User: The target is an AraC/XylS family transcriptional regulator from Enterobacteriaceae, and the site is a mostly helical patch with adjoining loops.

Target sequence: MRARCSSSGSRICPAQVRQLIMLSPAQAWSVSRVAKMLFLGESTLRRRLQQESQSFRQIVEEVRMAHALGQLQTTSRPIGEIAQNSGYQSGSRFTARFRQHYGLLPKHVR

Starting nanobody: DVQLVESGGGLVQPGGSLRLSCAASESISNFNMMAWYRQGPGEQRELVAVILDNGSTYYADSVKGRFTISRDNAKNMVYLLMSNLRPEDTAVYYCNRAGGQPWGQGTQVTVSS

The predicted pose of the binder on its target:
């Protein structure tokens, strides 16, 4: 049975949050903004994510890193441009977070 | 604050179609994300669909494949085309900025056999 994140307890709230973040990964996403979009209280959203062993920050980073990986493998855009399009203001911070997440530098996955 | 006026609701048989319209009091090109919400009897308001200015869309699982959100920035309109309607789609439908305020009056959609 499918449950909605907005009106009843739902084990699929992380999936809904990912889908919303994927619309525009570079936006300044906050738990408050996503909670408003889903018509939920902020604490309720946090609690539902924790029930699935996830945090809002973790989901945003996962989506941004997946977006960056896709860009690296499907385009020849400069790595700095990909970092900005993935929501990172600093190319060096992007590279550090990318390596932390994937174990490889961005240039090594092209 | 932007004013939003929803229209196009009505009574329809299961399997039928309706197109909802949303007219905005100011240019919707100023809003990155426009959305449709609905609130059924005794239920909380829920997000149905989102459309970005670049055309990207999100749909709630309950309406995927049956509903289509679109926007026409030149006419200052947002639409929701609803197909293969079911009794559980009965609700007041609201247009808004995703996560925005204030809410319009909504438009009633009733699907009954």
């Amino acid at each position: 049975m499918r449950a909605r994140c907005s009106s009843s307890g739902s084990r699929i709230c992380p999936a809904q949050v990912r889908q919303l973040i994927m619309l525009s990964p570079a936006q300044a996403w906050s738990v408050s903004r996503v909670a408003k979009m889903l018509f939920l209280g902020e604490s309720t959203l946090r609690r539902r994510l924790q029930q699935e062993s996830q945090s809002f920050r973790q989901i945003v980073e996962e989506v941004r890193m997946a977006h960056a990986l896709g860009q690296l493998q499907t385009t020849s855009r400069p790595i700095g441009e990909i970092a900005q399009n993935s929501g990172y203001q600093s190319g060096s911070r992007f590279t550090a977070r990318f390596r932390q997440h994937y174990g490889l530098l961005p240039k090594h996955v092209r | 604050d932007v004013q939003l006026v929803e229209s196009g609701g009505g009574l329809v048989q299961p399997g039928g179609s309706l197109r909802l319209s949303c007219a905005a009091s100011e240019s919707i090109s100023n809003f990155n994300m426009m959305a449709w919400y609905r609130q059924g009897p005794g239920e909380q308001r829920e997000l149905v669909a989102v459309i970005l200015d670049n055309g990207s869309t999100y749909y709630a699982d309950s309406v995927k494949g049956r509903f289509t959100i679109s926007r026409d920035n030149a006419k200052n309109m947002v639409y929701l085309l609803m197909s293969n309607l079911r009794p559980e789609d009965t609700a007041v439908y609201y247009c808004n900025r995703a996560g925005g305020q204030p809410w319009g009056q909504g438009t009633q959609v009733t699907v009954s056999s």

How do they meet?

Model: Every structure and outcome here is computed, with nothing measured in a lab. Numbering is sequential along each chain, without an antibody scheme.

The binder's CDR2 residues V50, L52 and Y58 gather around target L23. Binder M33 (CDR1), Y37 (framework) and A98 (CDR3) surround target M37, while framework R45 and W103 rest on target F39.

User: What does the first round's binder pair, S56→Y + G99→V, do?

Model: S56 in CDR2 only grazes target L23, and G99 in CDR3 brushes target K36 and M37. The pair is predicted to impair binding severely. No reliable pose emerges, and neither edit can be singled out.

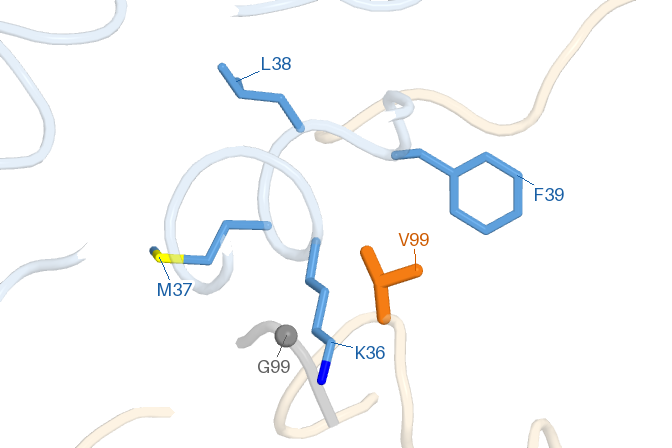
G99→V is overlaid on the earlier pose near target K36, M37, L38 and F39, with the old side chain gray, the new one orange and target residues blue. The close-ups each come from a single predicted structure, whose polar contacts are dashed; the text goes by what most predictions agree on, which may be fewer bonds.

User: And G99→L alone?

Model: This replaces the same glycine beside target K36 and M37. The modelled interaction gets far weaker, with no trustworthy placement. Glycine may matter for its small size or backbone freedom, despite making little contact.

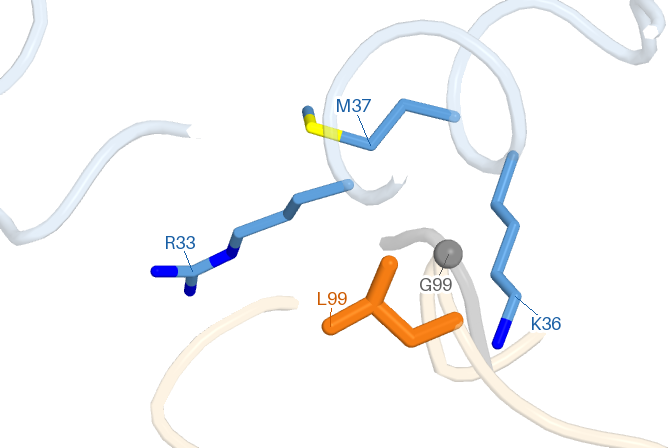
G99→L is shown with target R33, K36 and M37.

User: What about Y58→L?

Model: Y58 lies against target Q19, L20 and L23. The calculation strongly disfavors leucine, leaving its contacts uncertain. Leucine is hydrophobic, but probably cannot cover this helix face as a broad ring does.

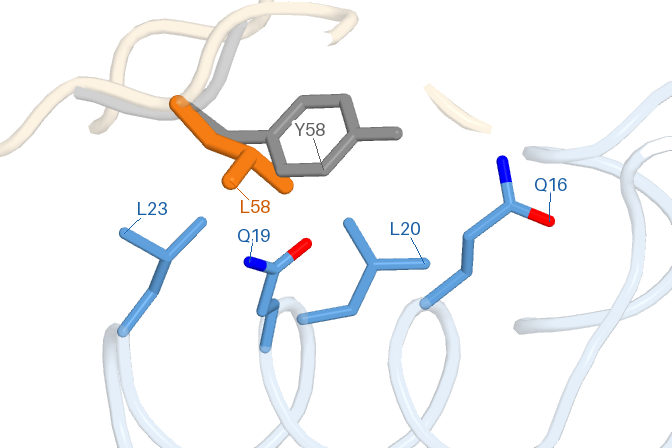
Y58→L appears beside target Q16, Q19, L20 and L23.

User: How does Y58→R + G99→A fare?

Model: The tyrosine covers target Q19, L20 and L23, and the glycine skims K36 and M37. Replacing both is predicted to be very damaging, and the pose is unresolved. A charge beside leucines could be costly, as could a methyl group in a tight loop.

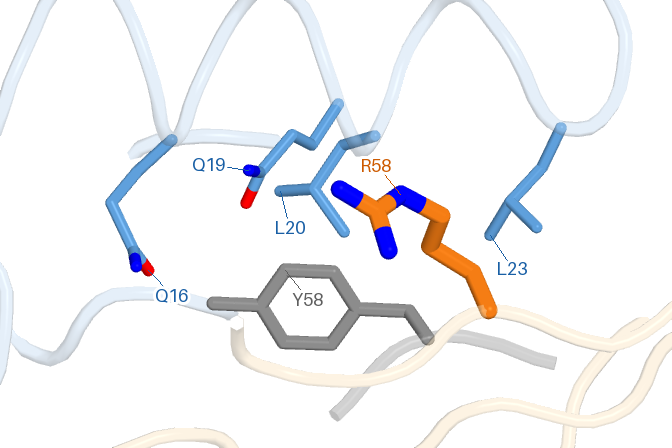
Y58→R is drawn with target Q16, Q19, L20 and L23.

User: What happens with Y58→T?

Model: Threonine replaces the ring on target Q19, L20 and L23. Predicted binding falls far below the best design so far. There is no dependable pose, but such a short side chain presumably cannot span those residues.

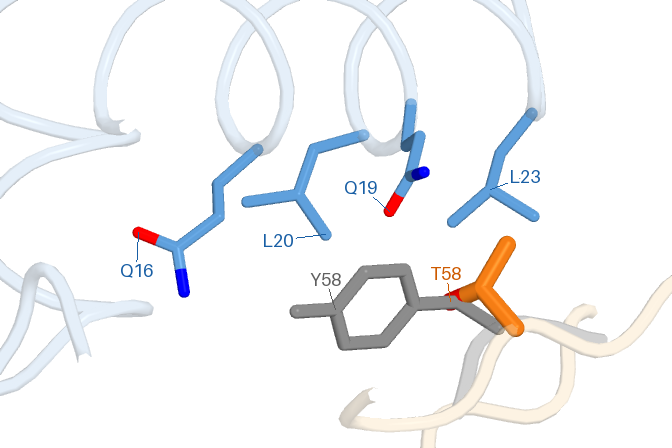
Y58→T is superimposed on the earlier pose by target Q16, Q19, L20 and L23.

User: And M33→S, in CDR1?

Model: M33 nestles against target W29 and M37. With serine, the modelled interaction gets much weaker and its geometry is uncertain. A small polar group probably leaves those nonpolar surfaces uncovered.

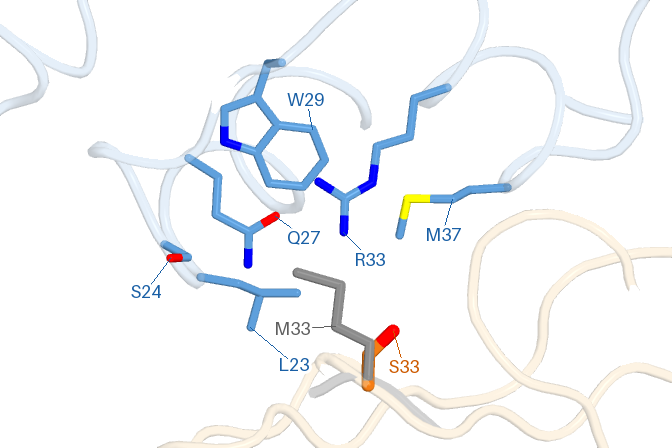
M33→S is overlaid on the earlier pose near target Q27, W29 and M37.

User: What does A98→L do?

Model: A98 touches target M37. Leucine is predicted to impair binding greatly. Its contacts cannot be assigned, though the space may fit little more than a methyl group.

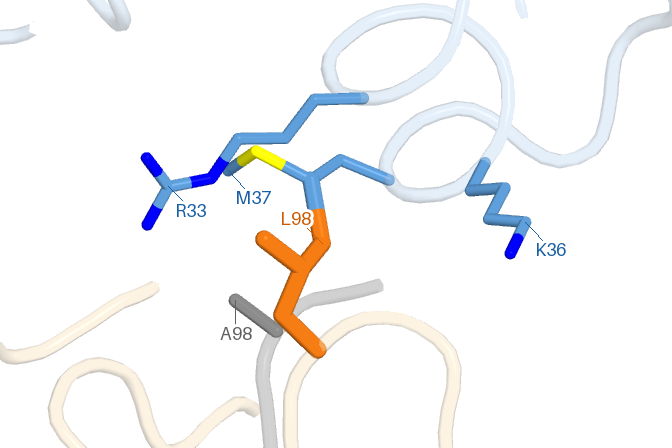
A98→L is shown beside target R33, K36 and M37.

User: How about Y58→P?

Model: This removes the ring lying across target Q19, L20 and L23. It is heavily disfavored by the calculation, which finds no convincing arrangement. Proline offers less surface and may also distort the binder's strand.

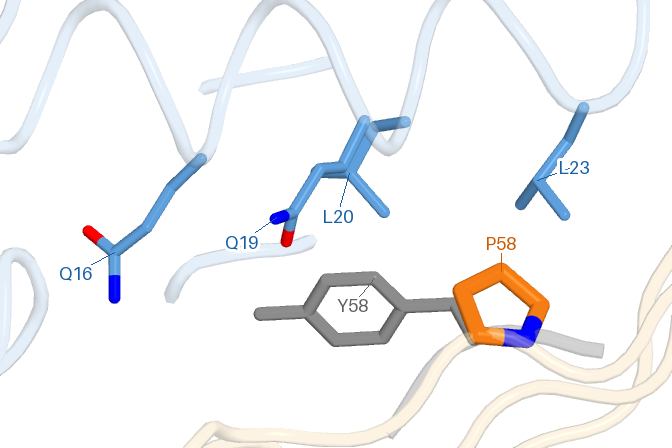
Y58→P is placed on the earlier pose with target Q16, Q19, L20 and L23.

User: What comes of L52→K + G99→L?

Model: L52 leans on target L23, while G99 lightly meets K36 and M37. The modelled interaction gets far weaker, without a reliable pose. G99→L does that by itself, so this round says little about lysine.

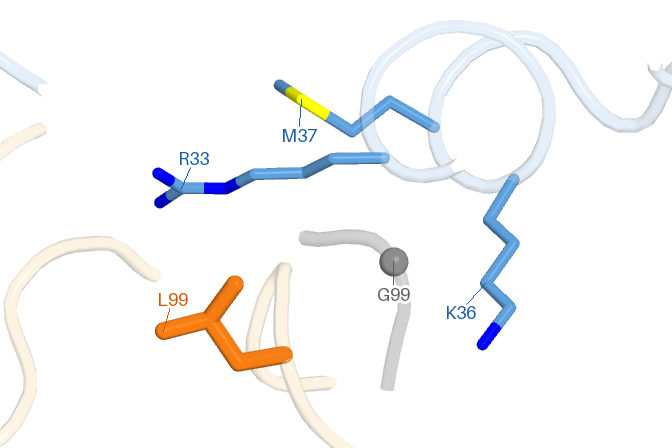
G99→L is overlaid on the earlier pose beside target R33, K36 and M37.

User: And V50→Y + A98→D?

Model: V50 contacts target L23, and A98 contacts target M37. The combination is predicted to be highly damaging, with no clear placement. Tyrosine might crowd its site, or aspartate might bury a charge against methionine, but the effects cannot be separated.

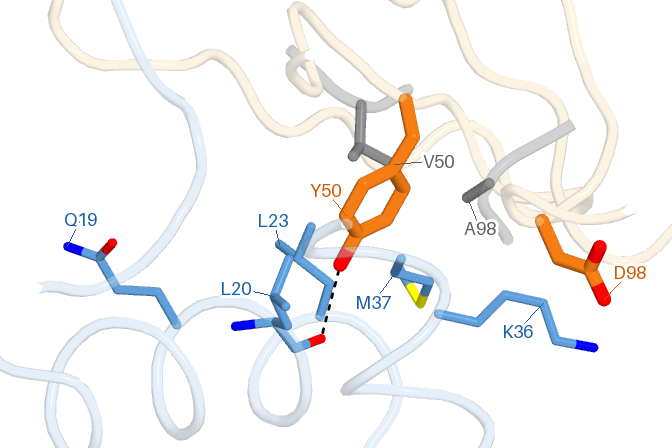
V50→Y + A98→D is shown with target Q19, L20, L23, K36 and M37.

User: What about Y58→W + G99→V?

Model: Y58 rests on target Q19, L20 and L23, and G99 borders K36 and M37. The calculation strongly disfavors the pair and leaves the contacts unsettled. Losing the glycine could be enough, so tryptophan's own effect is unknown.

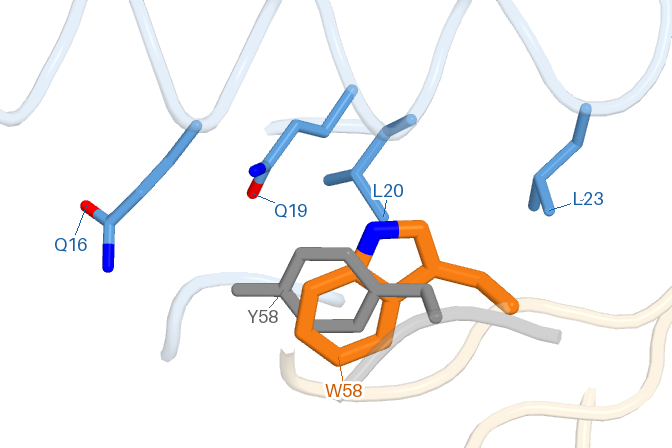
Y58→W appears with target Q16, Q19, L20 and L23.

User: How does N32→L + Y58→P do?

Model: N32 in CDR1 just reaches target Q27, while Y58 spans Q19, L20 and L23. These edits are predicted to impair binding severely, again with no credible pose. The proline alone is similarly costly and could account for this.

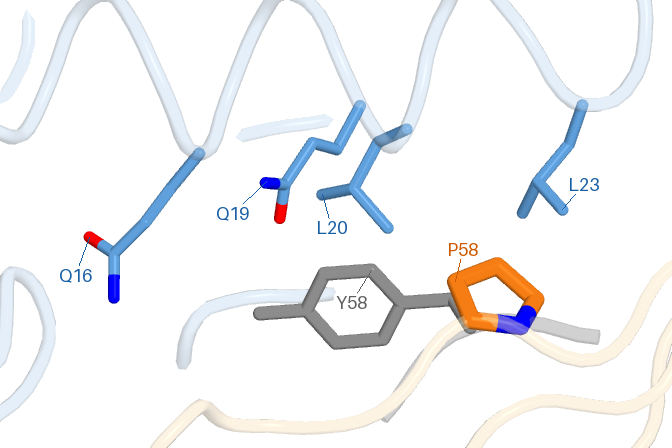
Y58→P is superimposed on the earlier pose near target Q16, Q19, L20 and L23.

User: And Y58→F + G99→P?

Model: The ring on target Q19, L20 and L23 loses its hydroxyl, and the glycine near K36 and M37 becomes rigid proline. The modelled interaction gets much weaker, and the pose is uncertain. Proline may reshape CDR3, though the hydroxyl could matter too.

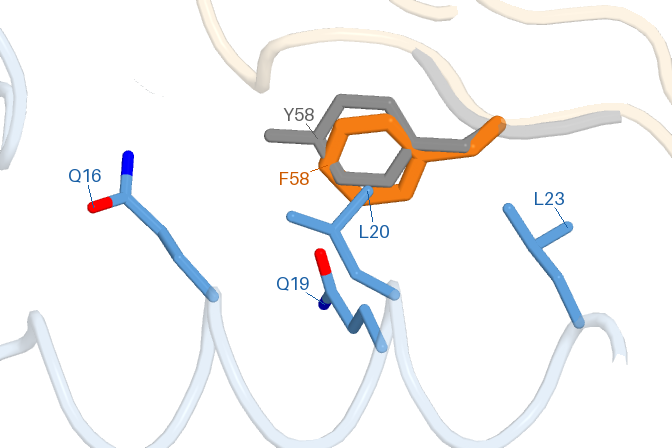
Y58→F is laid onto the earlier pose beside target Q16, Q19, L20 and L23.

User: What does L52→I + Y59→S do?

Model: L52 sits against target L23, while Y59, also in CDR2, has no consistent target contact. The pair is predicted to improve binding, and both edits carry forward into the best design so far.

I52 still meets target L23, and S59 grazes Q19. Binder Y58 now also hydrogen-bonds to target Q16. CDR2 may settle better against the helix, but neither edit can take the credit alone.

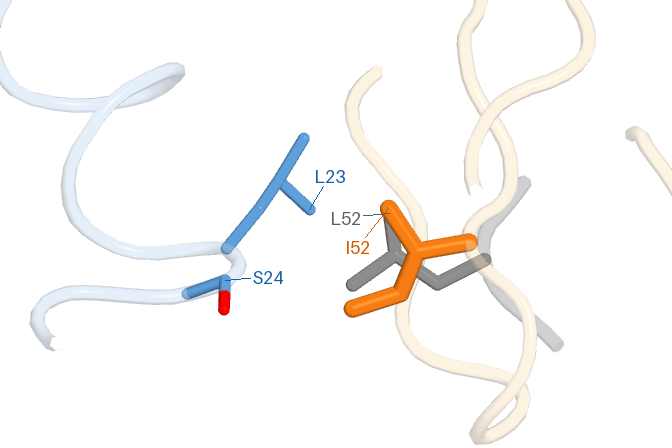
L52→I is shown with target L23 and S24.

User: On that design, what about M33→T + Y58→R?

Model: M33 touches target W29 and M37, and Y58 bonds to Q16 while covering Q19, L20 and L23. This round is predicted to be very damaging and yields no dependable pose. Either edit could plausibly cost nonpolar contact.

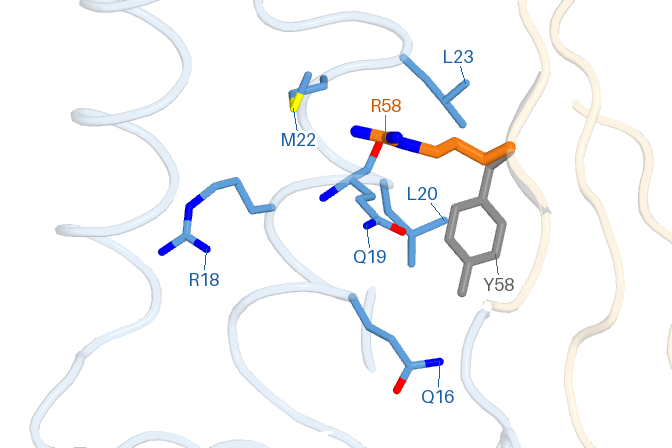
Y58→R is overlaid on the earlier pose near target Q16, Q19, L20 and L23.

User: And Y58→H?

Model: The tyrosine hydrogen-bonds to target Q16 and lies on Q19, L20 and L23. With histidine the modelled interaction gets weaker, so Y58 stays. H58 keeps the packing but lacks the Q16 bond, probably because it is shorter. Retaining a flat ring may limit the loss.

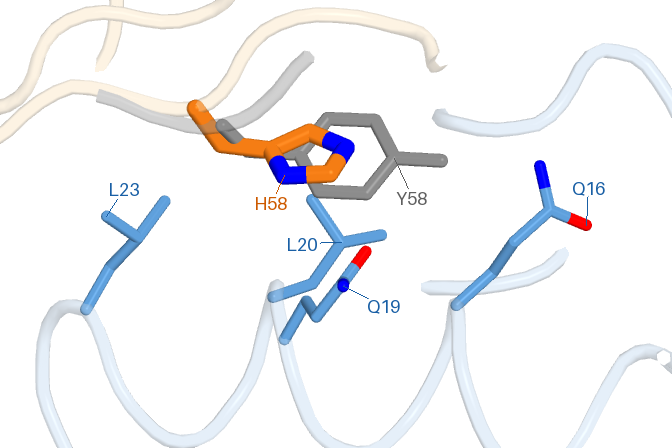
Y58→H is drawn beside target Q16, Q19, L20 and L23.

User: How does M33→L + T57→M fare?

Model: M33 meets target W29 and M37, while T57 in CDR2 skims target L23. The pair is disfavored by the calculation and is not kept. L33 holds on to M37 but loses W29, and M57 still only brushes L23. The missing W29 contact is a plausible cause, though the edits are not separated.

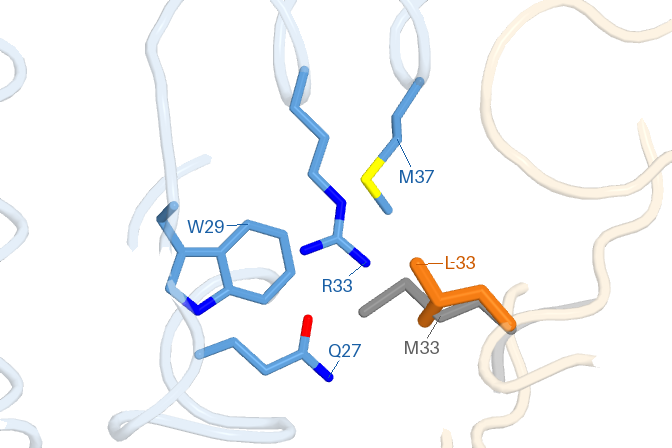
M33→L appears with target Q27, W29, R33 and M37.

User: What about M33→W?

Model: Again the old methionine rests on target W29 and M37. Tryptophan is predicted to be advantageous and joins the best design so far. W33 keeps both contacts and adds target L23 and Q27, although binder Y58 no longer packs against L23. The large ring seems to bridge the L23 and M37 patches, which would fit the poorer results with smaller residues here.

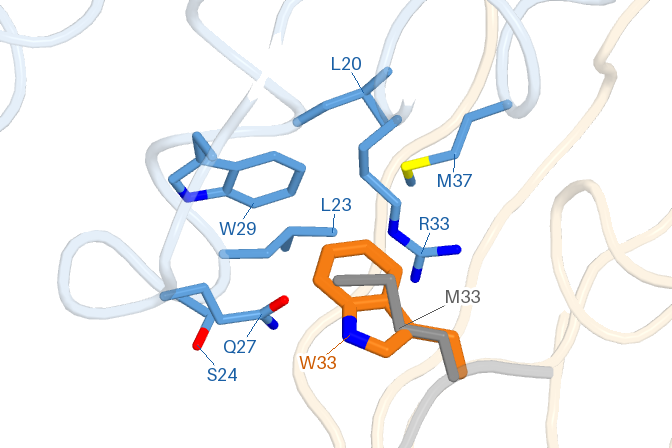
M33→W is shown with target L23, Q27, W29 and M37.

User: Which design is best overall?

Model: The one carrying M33→W + L52→I + Y59→S. It is predicted to bind far better than the start, with a confidently modelled interface.

Final sequence: DVQLVESGGGLVQPGGSLRLSCAASESISNFNWMAWYRQGPGEQRELVAVIIDNGSTYSADSVKGRFTISRDNAKNMVYLLMSNLRPEDTAVYYCNRAGGQPWGQGTQVTVSS

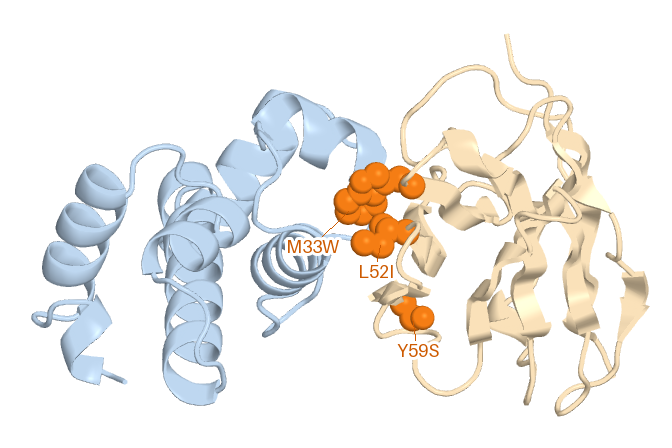
The whole final complex shows the target in pale blue and the binder in pale orange, with side chains that differ from the start as orange spheres.

User: So what does this target want from a binder?

Model: The predictions favor aromatic and other nonpolar side chains over target L20, L23, W29, M37 and F39. Binder position 33 does best with tryptophan, which reaches from L23 to M37. Position 58 favors tyrosine, covering target Q19 and L20 and hydrogen-bonding to Q16. Compact V50 and I52 meet target L23, with I52 supported only together with S59.

In the model, the unedited framework contributes too. Binder Y37 packs against target M37 and hydrogen-bonds to its backbone, L47 meets target L20, E43 meets target M1, and R45 and W103 rest on target F39.

In CDR3, the predictions favor keeping two small residues: G99, and A98, whose backbone hydrogen-bonds to target R33. They argue against leucine's bulk at either position, against shrinking residue 33, and against shorter or nonaromatic replacements at 58.